Mutations of a nanobody directed at an Agaricomycetes glutathione peroxidase

A protein surface that mixes exposed aromatic and nonpolar side chains with charged ones poses a double problem: a binder must cover the former without stripping the latter of water and leaving them unpartnered. The site considered here, on a glutathione peroxidase from Agaricomycetes, is such a surface.

Target sequence: MTRADIKERVDKIIEENKVAVFSKSYCPYCMKAKKLLQNNYSDVQTTVLELDTENDGAQIQDYLQEKSGQRTVPNIFIGQKHIGGSSDLADLENEGKLKALMA

Starting nanobody: QVQLQESGGGLEQPGGSLRLSCATSGVISSFSAVGWYRQAPGKQRELVATFYSDGSTYYADFVEGRFTISRDNAKNTVYLQMNGLRPEDTAVYYCHAVRGRLESGNETNYWGQGTQVTVSS

Modelled complex:
Amino acid sequence: MTRADIKERVDKIIEENKVAVFSKSYCPYCMKAKKLLQNNYSDVQTTVLELDTENDGAQIQDYLQEKSGQRTVPNIFIGQKHIGGSSDLADLENEGKLKALMA
Amino acid sequence: QVQLQESGGGLEQPGGSLRLSCATSGVISSFSAVGWYRQAPGKQRELVATFYSDGSTYYADFVEGRFTISRDNAKNTVYLQMNGLRPEDTAVYYCHAVRGRLESGNETNYWGQGTQVTVSS
């Protein structure tokens, strides 16, 4: 895929889903983030893209770093806003702020 | 350069067993994760099981207790014992290893060539 195709794909995932998680299947922090969302927000429209299984996974990570400043996984967007990683998601949940972002 | 070599695939009947092996050219304990993915025709490659450097393991939900990952550090080999095989387990199985911190975005991934597992219907 071209760089323009990567941008279009990533931006569309972020725009069209309340929650977008860019993930790697083997990563325990990604598993933790996905489990939190599944357990507490299973009714929210969520898309997970597993970068380790994508042919262009590294190029997607490069674009995510350009877009958000974060290359690490999980890389989480809610309502098109960059949330961060697993600890950022957990902090928002523990502070009682995450539910409002899902509305 | 790390090299991964799978073996042990083949044809089996439903309910049967196979043991997959992955020989690594590096010290197996130096990997952050070593495990198995599979890819069925027309489907995306998916994680089956992983053995982490801290000794913990992960299994995908579809494993349903039928497969067991293990390793032999002295032989630099990781195994997947596959029991209770089903036709839907038919796929190419790939050995996979990761070097570096798993969340960093700079970790290195290594893949084997794959071994075919076919479970007849």
């Amino acid at each position: 895929m071209t760089r323009a195709d990567i941008k279009e794909r990533v931006d569309k995932i972020i725009e069209e889903n309340k929650v977008a998680v860019f993930s790697k299947s083997y990563c325990p922090y990604c598993m933790k983030a996905k489990k939190l969302l599944q357990n507490n927000y299973s009714d929210v429209q969520t898309t997970v893209l597993e970068l380790d299984t994508e042919n262009d996974g590294a190029q997607i990570q490069d674009y995510l770093q350009e877009k958000s400043g974060q290359r690490t996984v999980p890389n989480i967007f809610i309502g098109q806003k960059h949330i961060g990683g697993s600890s950022d998601l957990a902090d928002l949940e523990n502070e009682g702020k995450l539910k409002a972002l899902m509305a | 350069q790390v090299q991964l070599q799978e073996s042990g695939g083949g044809l089996e009947q439903p309910g049967g067993s196979l043991r997959l092996s992955c020989a690594t050219s590096g010290v197996i304990s130096s990997f952050s994760a070593v495990g198995w993915y599979r890819q069925a025709p027309g489907k995306q490659r998916e994680l089956v099981a992983t053995f982490y450097s801290d000794g913990s393991t992960y299994y995908a939900d579809f494993v349903e207790g039928r497969f067991t990952i293990s390793r032999d550090n002295a032989k630099n080999t990781v195994y997947l014992q596959m029991n209770g095989l089903r036709p839907e387990d038919t796929a190419v199985y790939y050995c996979h290893a990761v070097r570096g911190r798993l969340e960093s975005g700079n970790e290195t991934n290594y893949w084997g060539q794959g071994t075919q597992v076919t479970v007849s219907s």

All structures and effects described here come from computation, not from laboratory measurement. Each round mutates the parent sequence, meaning the best nanobody so far, and is compared with it. Mutations are carried forward only where stated. Numbering is sequential along each chain, and CDR1 to CDR3 are the nanobody's variable loops.

1. Leu102 to Phe and Glu103 to Tyr alter CDR3. The leucine rests on target Tyr26 and Pro28, while the glutamate lies against target Tyr29 and pairs its backbone with that of target Val73. The variant is a far poorer predicted binder. It cannot be placed reliably on the target, and the added bulk of either ring may be responsible.

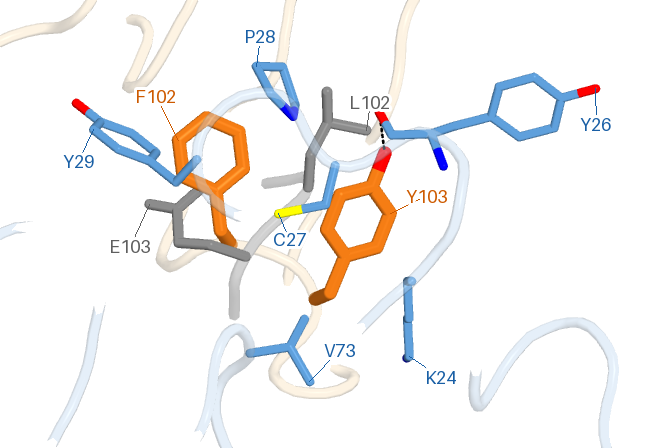
Leu102 to Phe and Glu103 to Tyr, with old side chains in gray, new ones in orange, and target residues including Tyr26, Pro28, Tyr29 and Val73 in blue. Each close-up shows one of several predicted models, with close polar atoms joined by dashes; the discussion ignores those that don't recur across predictions.

2. Asn106 to Asp is combined with Glu107 to Pro. The asparagine grazes target Arg71, whereas the glutamate forms a salt bridge with target Lys24 and a hydrogen bond with target Tyr26. The modelled interaction gets much weaker, and no dependable binding geometry emerges. Proline removes the carboxylate and constrains the loop, a plausible cause, although the aspartate may contribute.

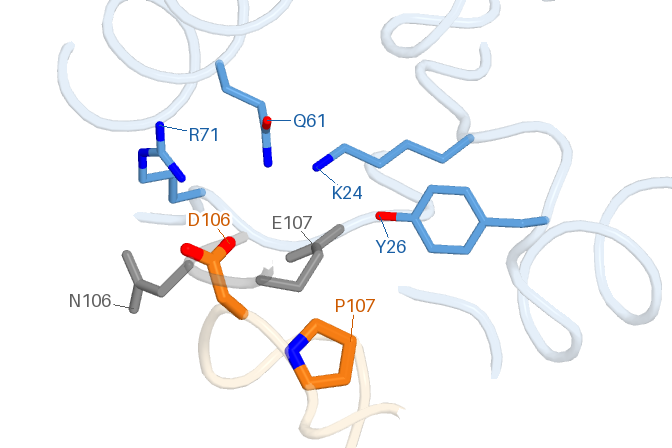
Asn106 to Asp and Glu107 to Pro beside target Lys24, Tyr26, Gln61 and Arg71.

3. Tyr52 to Asp, in CDR2, accompanies Asn106 to Phe. The tyrosine hydrogen-bonds to the backbone of target Tyr26 and leans on target Pro28; the asparagine only brushes target Arg71. The pair is predicted to be advantageous and enters the parent sequence. Phe106 lies against target Arg71, a pairing that suits an aromatic ring, while nanobody Asp52 just reaches target Pro28. Nanobody Ala33 and Thr50 now meet target Tyr26 and nanobody Tyr58 meets target Pro28, but Glu103 in CDR3 releases target Tyr29 and Val73. The interface appears to resettle, and neither mutation can be credited alone.

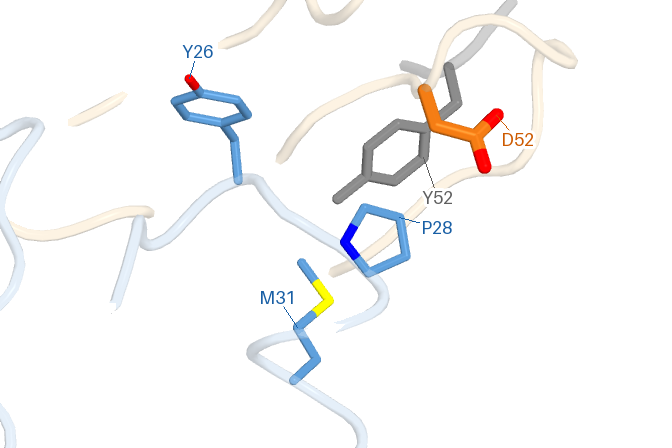
Tyr52 to Asp near target Tyr26, Pro28 and Met31.

4. Asp52 to Leu and Tyr58 to Ile change CDR2, where the aspartate skims target Pro28 and the tyrosine covers target Pro28 and Met31. By the model, this variant is much less likely to bind. Its orientation is uncertain, but aliphatic side chains seem not to suit this nonpolar patch automatically.

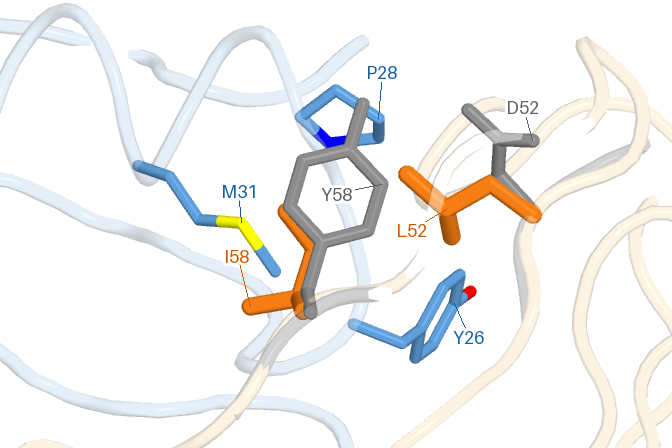
Asp52 to Leu and Tyr58 to Ile, superimposed on the parent's pose, with target Tyr26, Pro28 and Met31.

5. Gly105 to Asn adds a side chain where the CDR3 backbone hydrogen-bonds to target Gln61 and Arg71. The mutation is predicted to be severely damaging. No trustworthy complex results; the loop may need glycine's small size or flexibility to make those bonds.

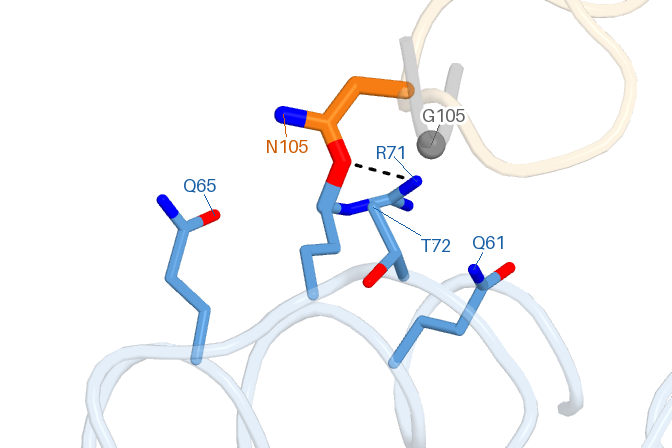
Gly105 to Asn among target Gln61, Gln65, Arg71 and Thr72.

6. Phe106 to Arg and Asn109 to His replace the ring on target Arg71 and a residue in marginal contact with target Tyr26 and Asp52. The result is expected to be a much weaker binder and has no well-defined placement. Repulsion between the arginines is possible, but cannot be separated from the histidine's effect.

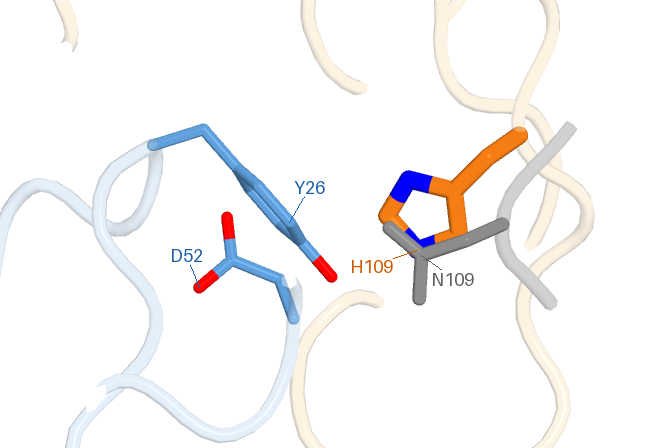
Asn109 to His next to target Tyr26 and Asp52.

7. Asn109 to Arg changes only the residue at the fringe of target Tyr26 and Asp52. The modelled interaction weakens sharply, leaving the binding mode unresolved. The asparagine's slight contacts do not explain so large an effect.

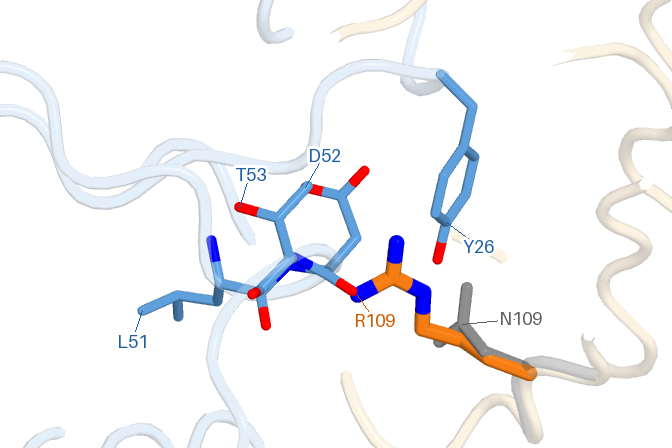
Asn109 to Arg, overlaid on the parent's pose, with target Tyr26, Leu51, Asp52 and Thr53.

8. Tyr58 to His shrinks the ring that sits against target Pro28 and Met31. This variant is a better predicted binder and becomes the parent sequence. His58 keeps the contact with target Met31 but not with target Pro28. A smaller, more polar ring may fit this spot more easily, although the contacts alone do not account for the gain.

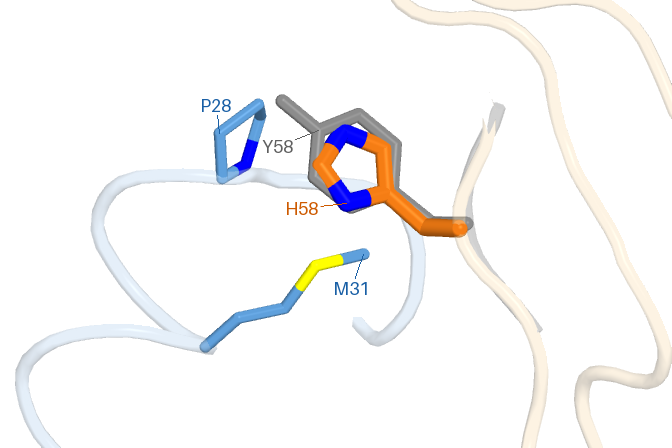
Tyr58 to His alongside target Pro28 and Met31.

9. Val98 to Ile adds a methylene group to a CDR3 side chain that abuts target Tyr26. Binding becomes far less likely, by the model. Isoleucine touches the same tyrosine, so the contacts offer no explanation; the space may simply be too tight.

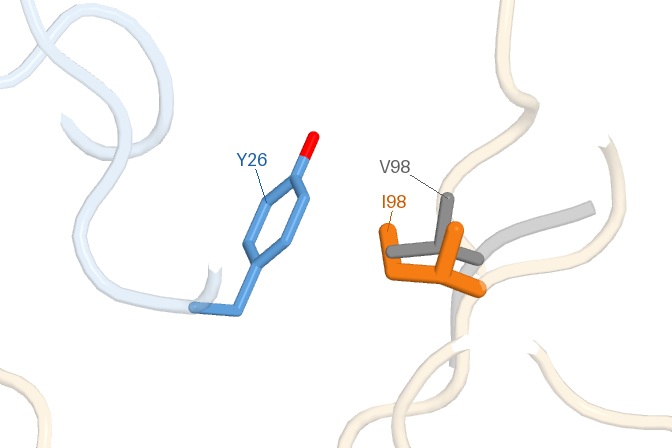
Val98 to Ile with target Tyr26.

10. Gly105 to Pro restricts the backbone that bonds to target Gln61 and Arg71. A much weaker binder is expected. Pro105 makes no persistent contact, Phe106 leaves target Arg71, and nanobody Glu103 instead engages target Lys24, Gln61 and Thr72. Proline, being rigid and lacking an amide hydrogen, probably reshapes the loop, and the new contacts appear not to compensate.

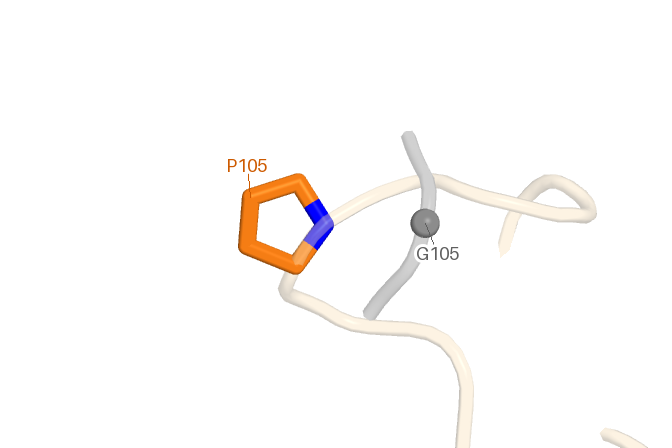
Gly105 to Pro, with the parent nanobody superimposed on the new pose and no target residue near enough to draw.

11. Leu102 to Phe and Gly105 to Glu affect, respectively, a contact with target Tyr26 and the backbone bonds to target Gln61 and Arg71. Together they are predicted to be highly damaging, and the model settles on no reliable arrangement. Loss of glycine could suffice, given rounds 5 and 10, but it is not isolated here.

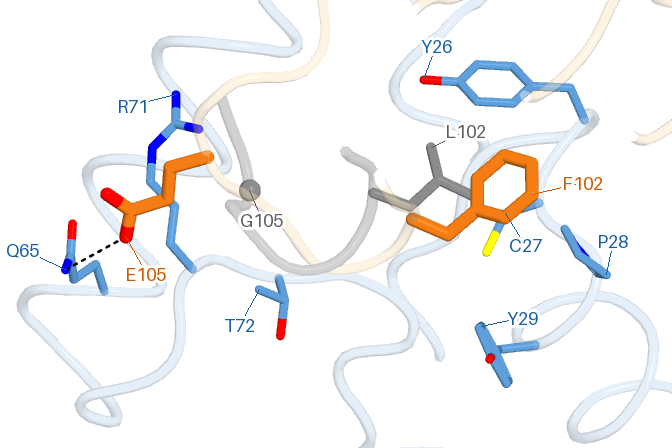
Leu102 to Phe and Gly105 to Glu with target residues including Tyr26, Pro28, Gln65 and Arg71.

12. Leu102 to Phe and Phe106 to Leu exchange the side chains resting on target Tyr26 and Arg71. The exchange gives a far poorer predicted binder. Phe102 contacts target Tyr26 and Pro28, and Leu106 still meets target Arg71, but nanobody Asp52 loses target Pro28. Crowding at position 102 or loss of the ring at 106 could be the cause.

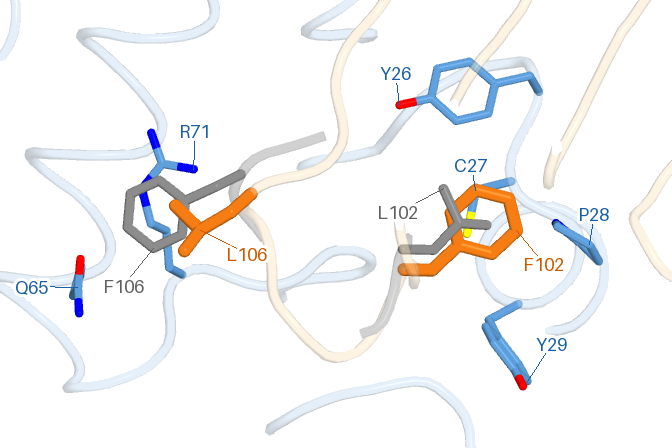
Leu102 to Phe and Phe106 to Leu near target Tyr26, Pro28, Tyr29 and Arg71.

13. Leu102 to Gly removes a side chain that helps cover target Tyr26. The modelled interaction gets far weaker. The Gly102 backbone hydrogen-bonds to target Lys24, and nanobody Glu103 regains its backbone pairing with target Val73. These bonds apparently cannot replace the leucine's nonpolar fit.

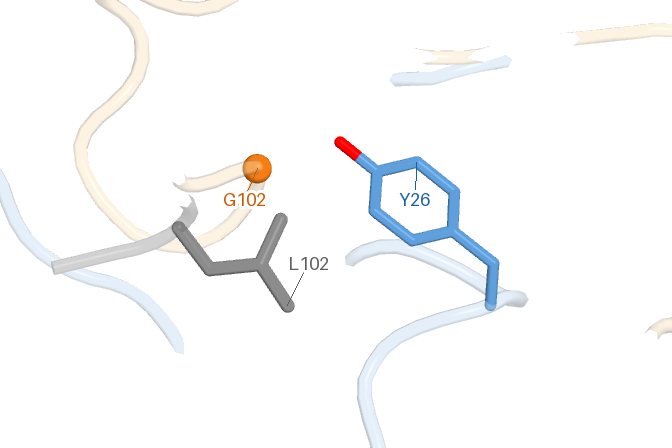
Leu102 to Gly and target Tyr26, with the parent nanobody overlaid on the new pose.

14. Ser104 to Gly and Asn109 to His alter peripheral residues, the serine brushing target Thr72 and the asparagine target Tyr26 and Asp52. The model finds the variant much less likely to bind and gives it no clear position. Extra loop flexibility may matter, as may loss of the asparagine, in line with round 7.

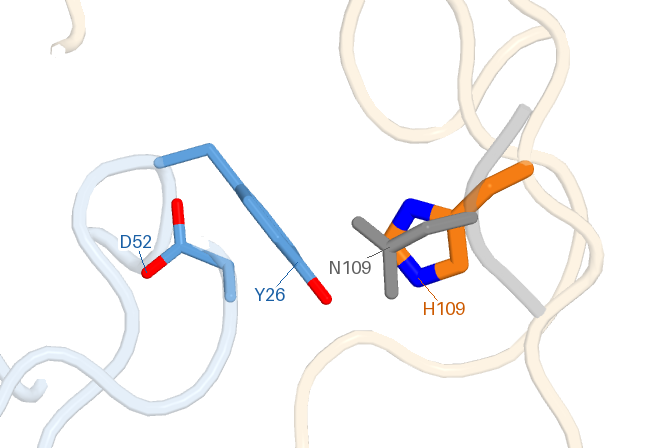
Asn109 to His shown with target Tyr26 and Asp52.

15. His58 to Met replaces the ring on target Met31, and Asn109 to Met the amide bordering target Tyr26 and Asp52. This combination is expected to bind much more weakly. Without a credible complex the cause stays open, though the result again accords with a preference for Asn109.

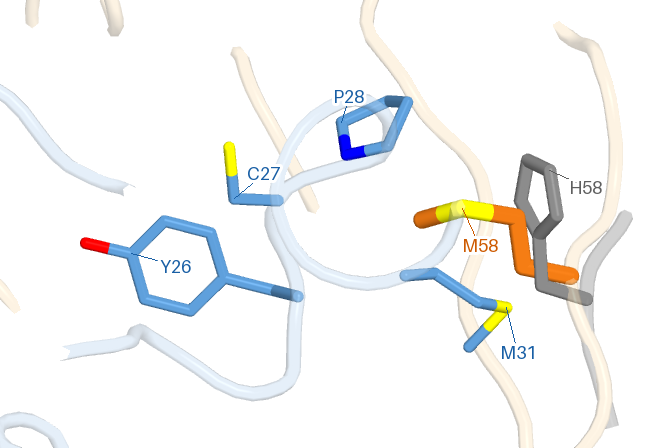
His58 to Met near target Tyr26, Cys27, Pro28 and Met31.

16. Glu107 to Val removes the carboxylate that pairs with target Lys24 and hydrogen-bonds to target Tyr26. The variant is a poorer predicted binder. Valine only grazes those residues, so the missing polar interactions are the likely reason.

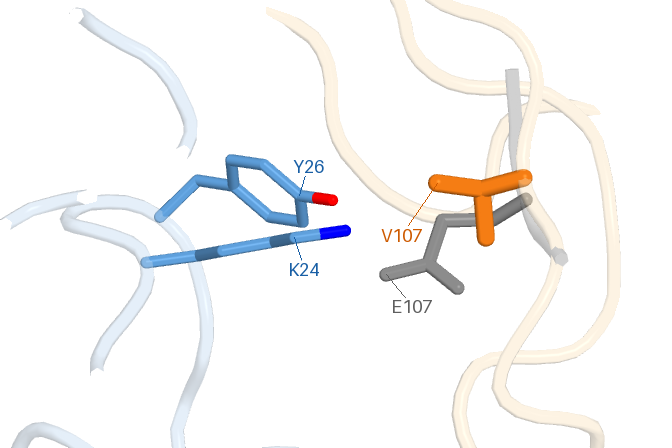
Glu107 to Val beside target Lys24 and Tyr26.

17. Phe106 to Pro replaces the aromatic partner of target Arg71. The change is predicted to be very damaging, and the nanobody's placement becomes uncertain. Both loss of the ring and a stiffened backbone next to Gly105 may contribute.

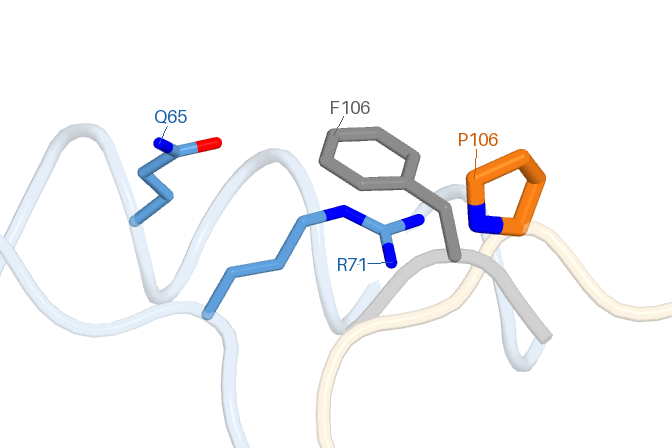
Phe106 to Pro with target Gln65 and Arg71.

The best design is that of round 8, carrying Tyr52 to Asp, Tyr58 to His and Asn106 to Phe. It is a far better predicted binder than the starting nanobody, and its interface is modelled with confidence.

Final nanobody: QVQLQESGGGLEQPGGSLRLSCATSGVISSFSAVGWYRQAPGKQRELVATFDSDGSTHYADFVEGRFTISRDNAKNTVYLQMNGLRPEDTAVYYCHAVRGRLESGFETNYWGQGTQVTVSS

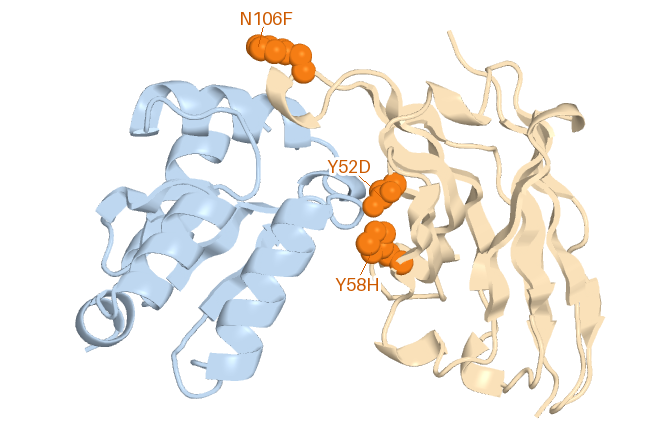
The whole final complex, with the target in pale blue, the nanobody in pale orange, and side chains that differ from the start as orange spheres.

The predictions favor a binder that closely surrounds target Tyr26, here with Ala33, His96, Val98 and Leu102. Size appears critical, with valine preferred to isoleucine at 98 and leucine to glycine at 102. They also favor a carboxylate at 107 for target Lys24 and Tyr26, glycine at 105 for backbone bonds to target Gln61 and Arg71, and probably an aromatic ring at 106 against that arginine. In CDR2, histidine at 58 suits target Met31, while aspartate at 52 adjoins target Pro28, though its own contribution is not isolated. Framework Tyr37, Arg45 and Leu47, none of them varied, together cover target Ser25, Asp52 and Thr53.

The predictions disfavor proline at nanobody positions 105 to 107, every tested combination containing Phe102, aliphatic residues at 52 and 58 together, and replacement of Asn109, however slight its contacts look.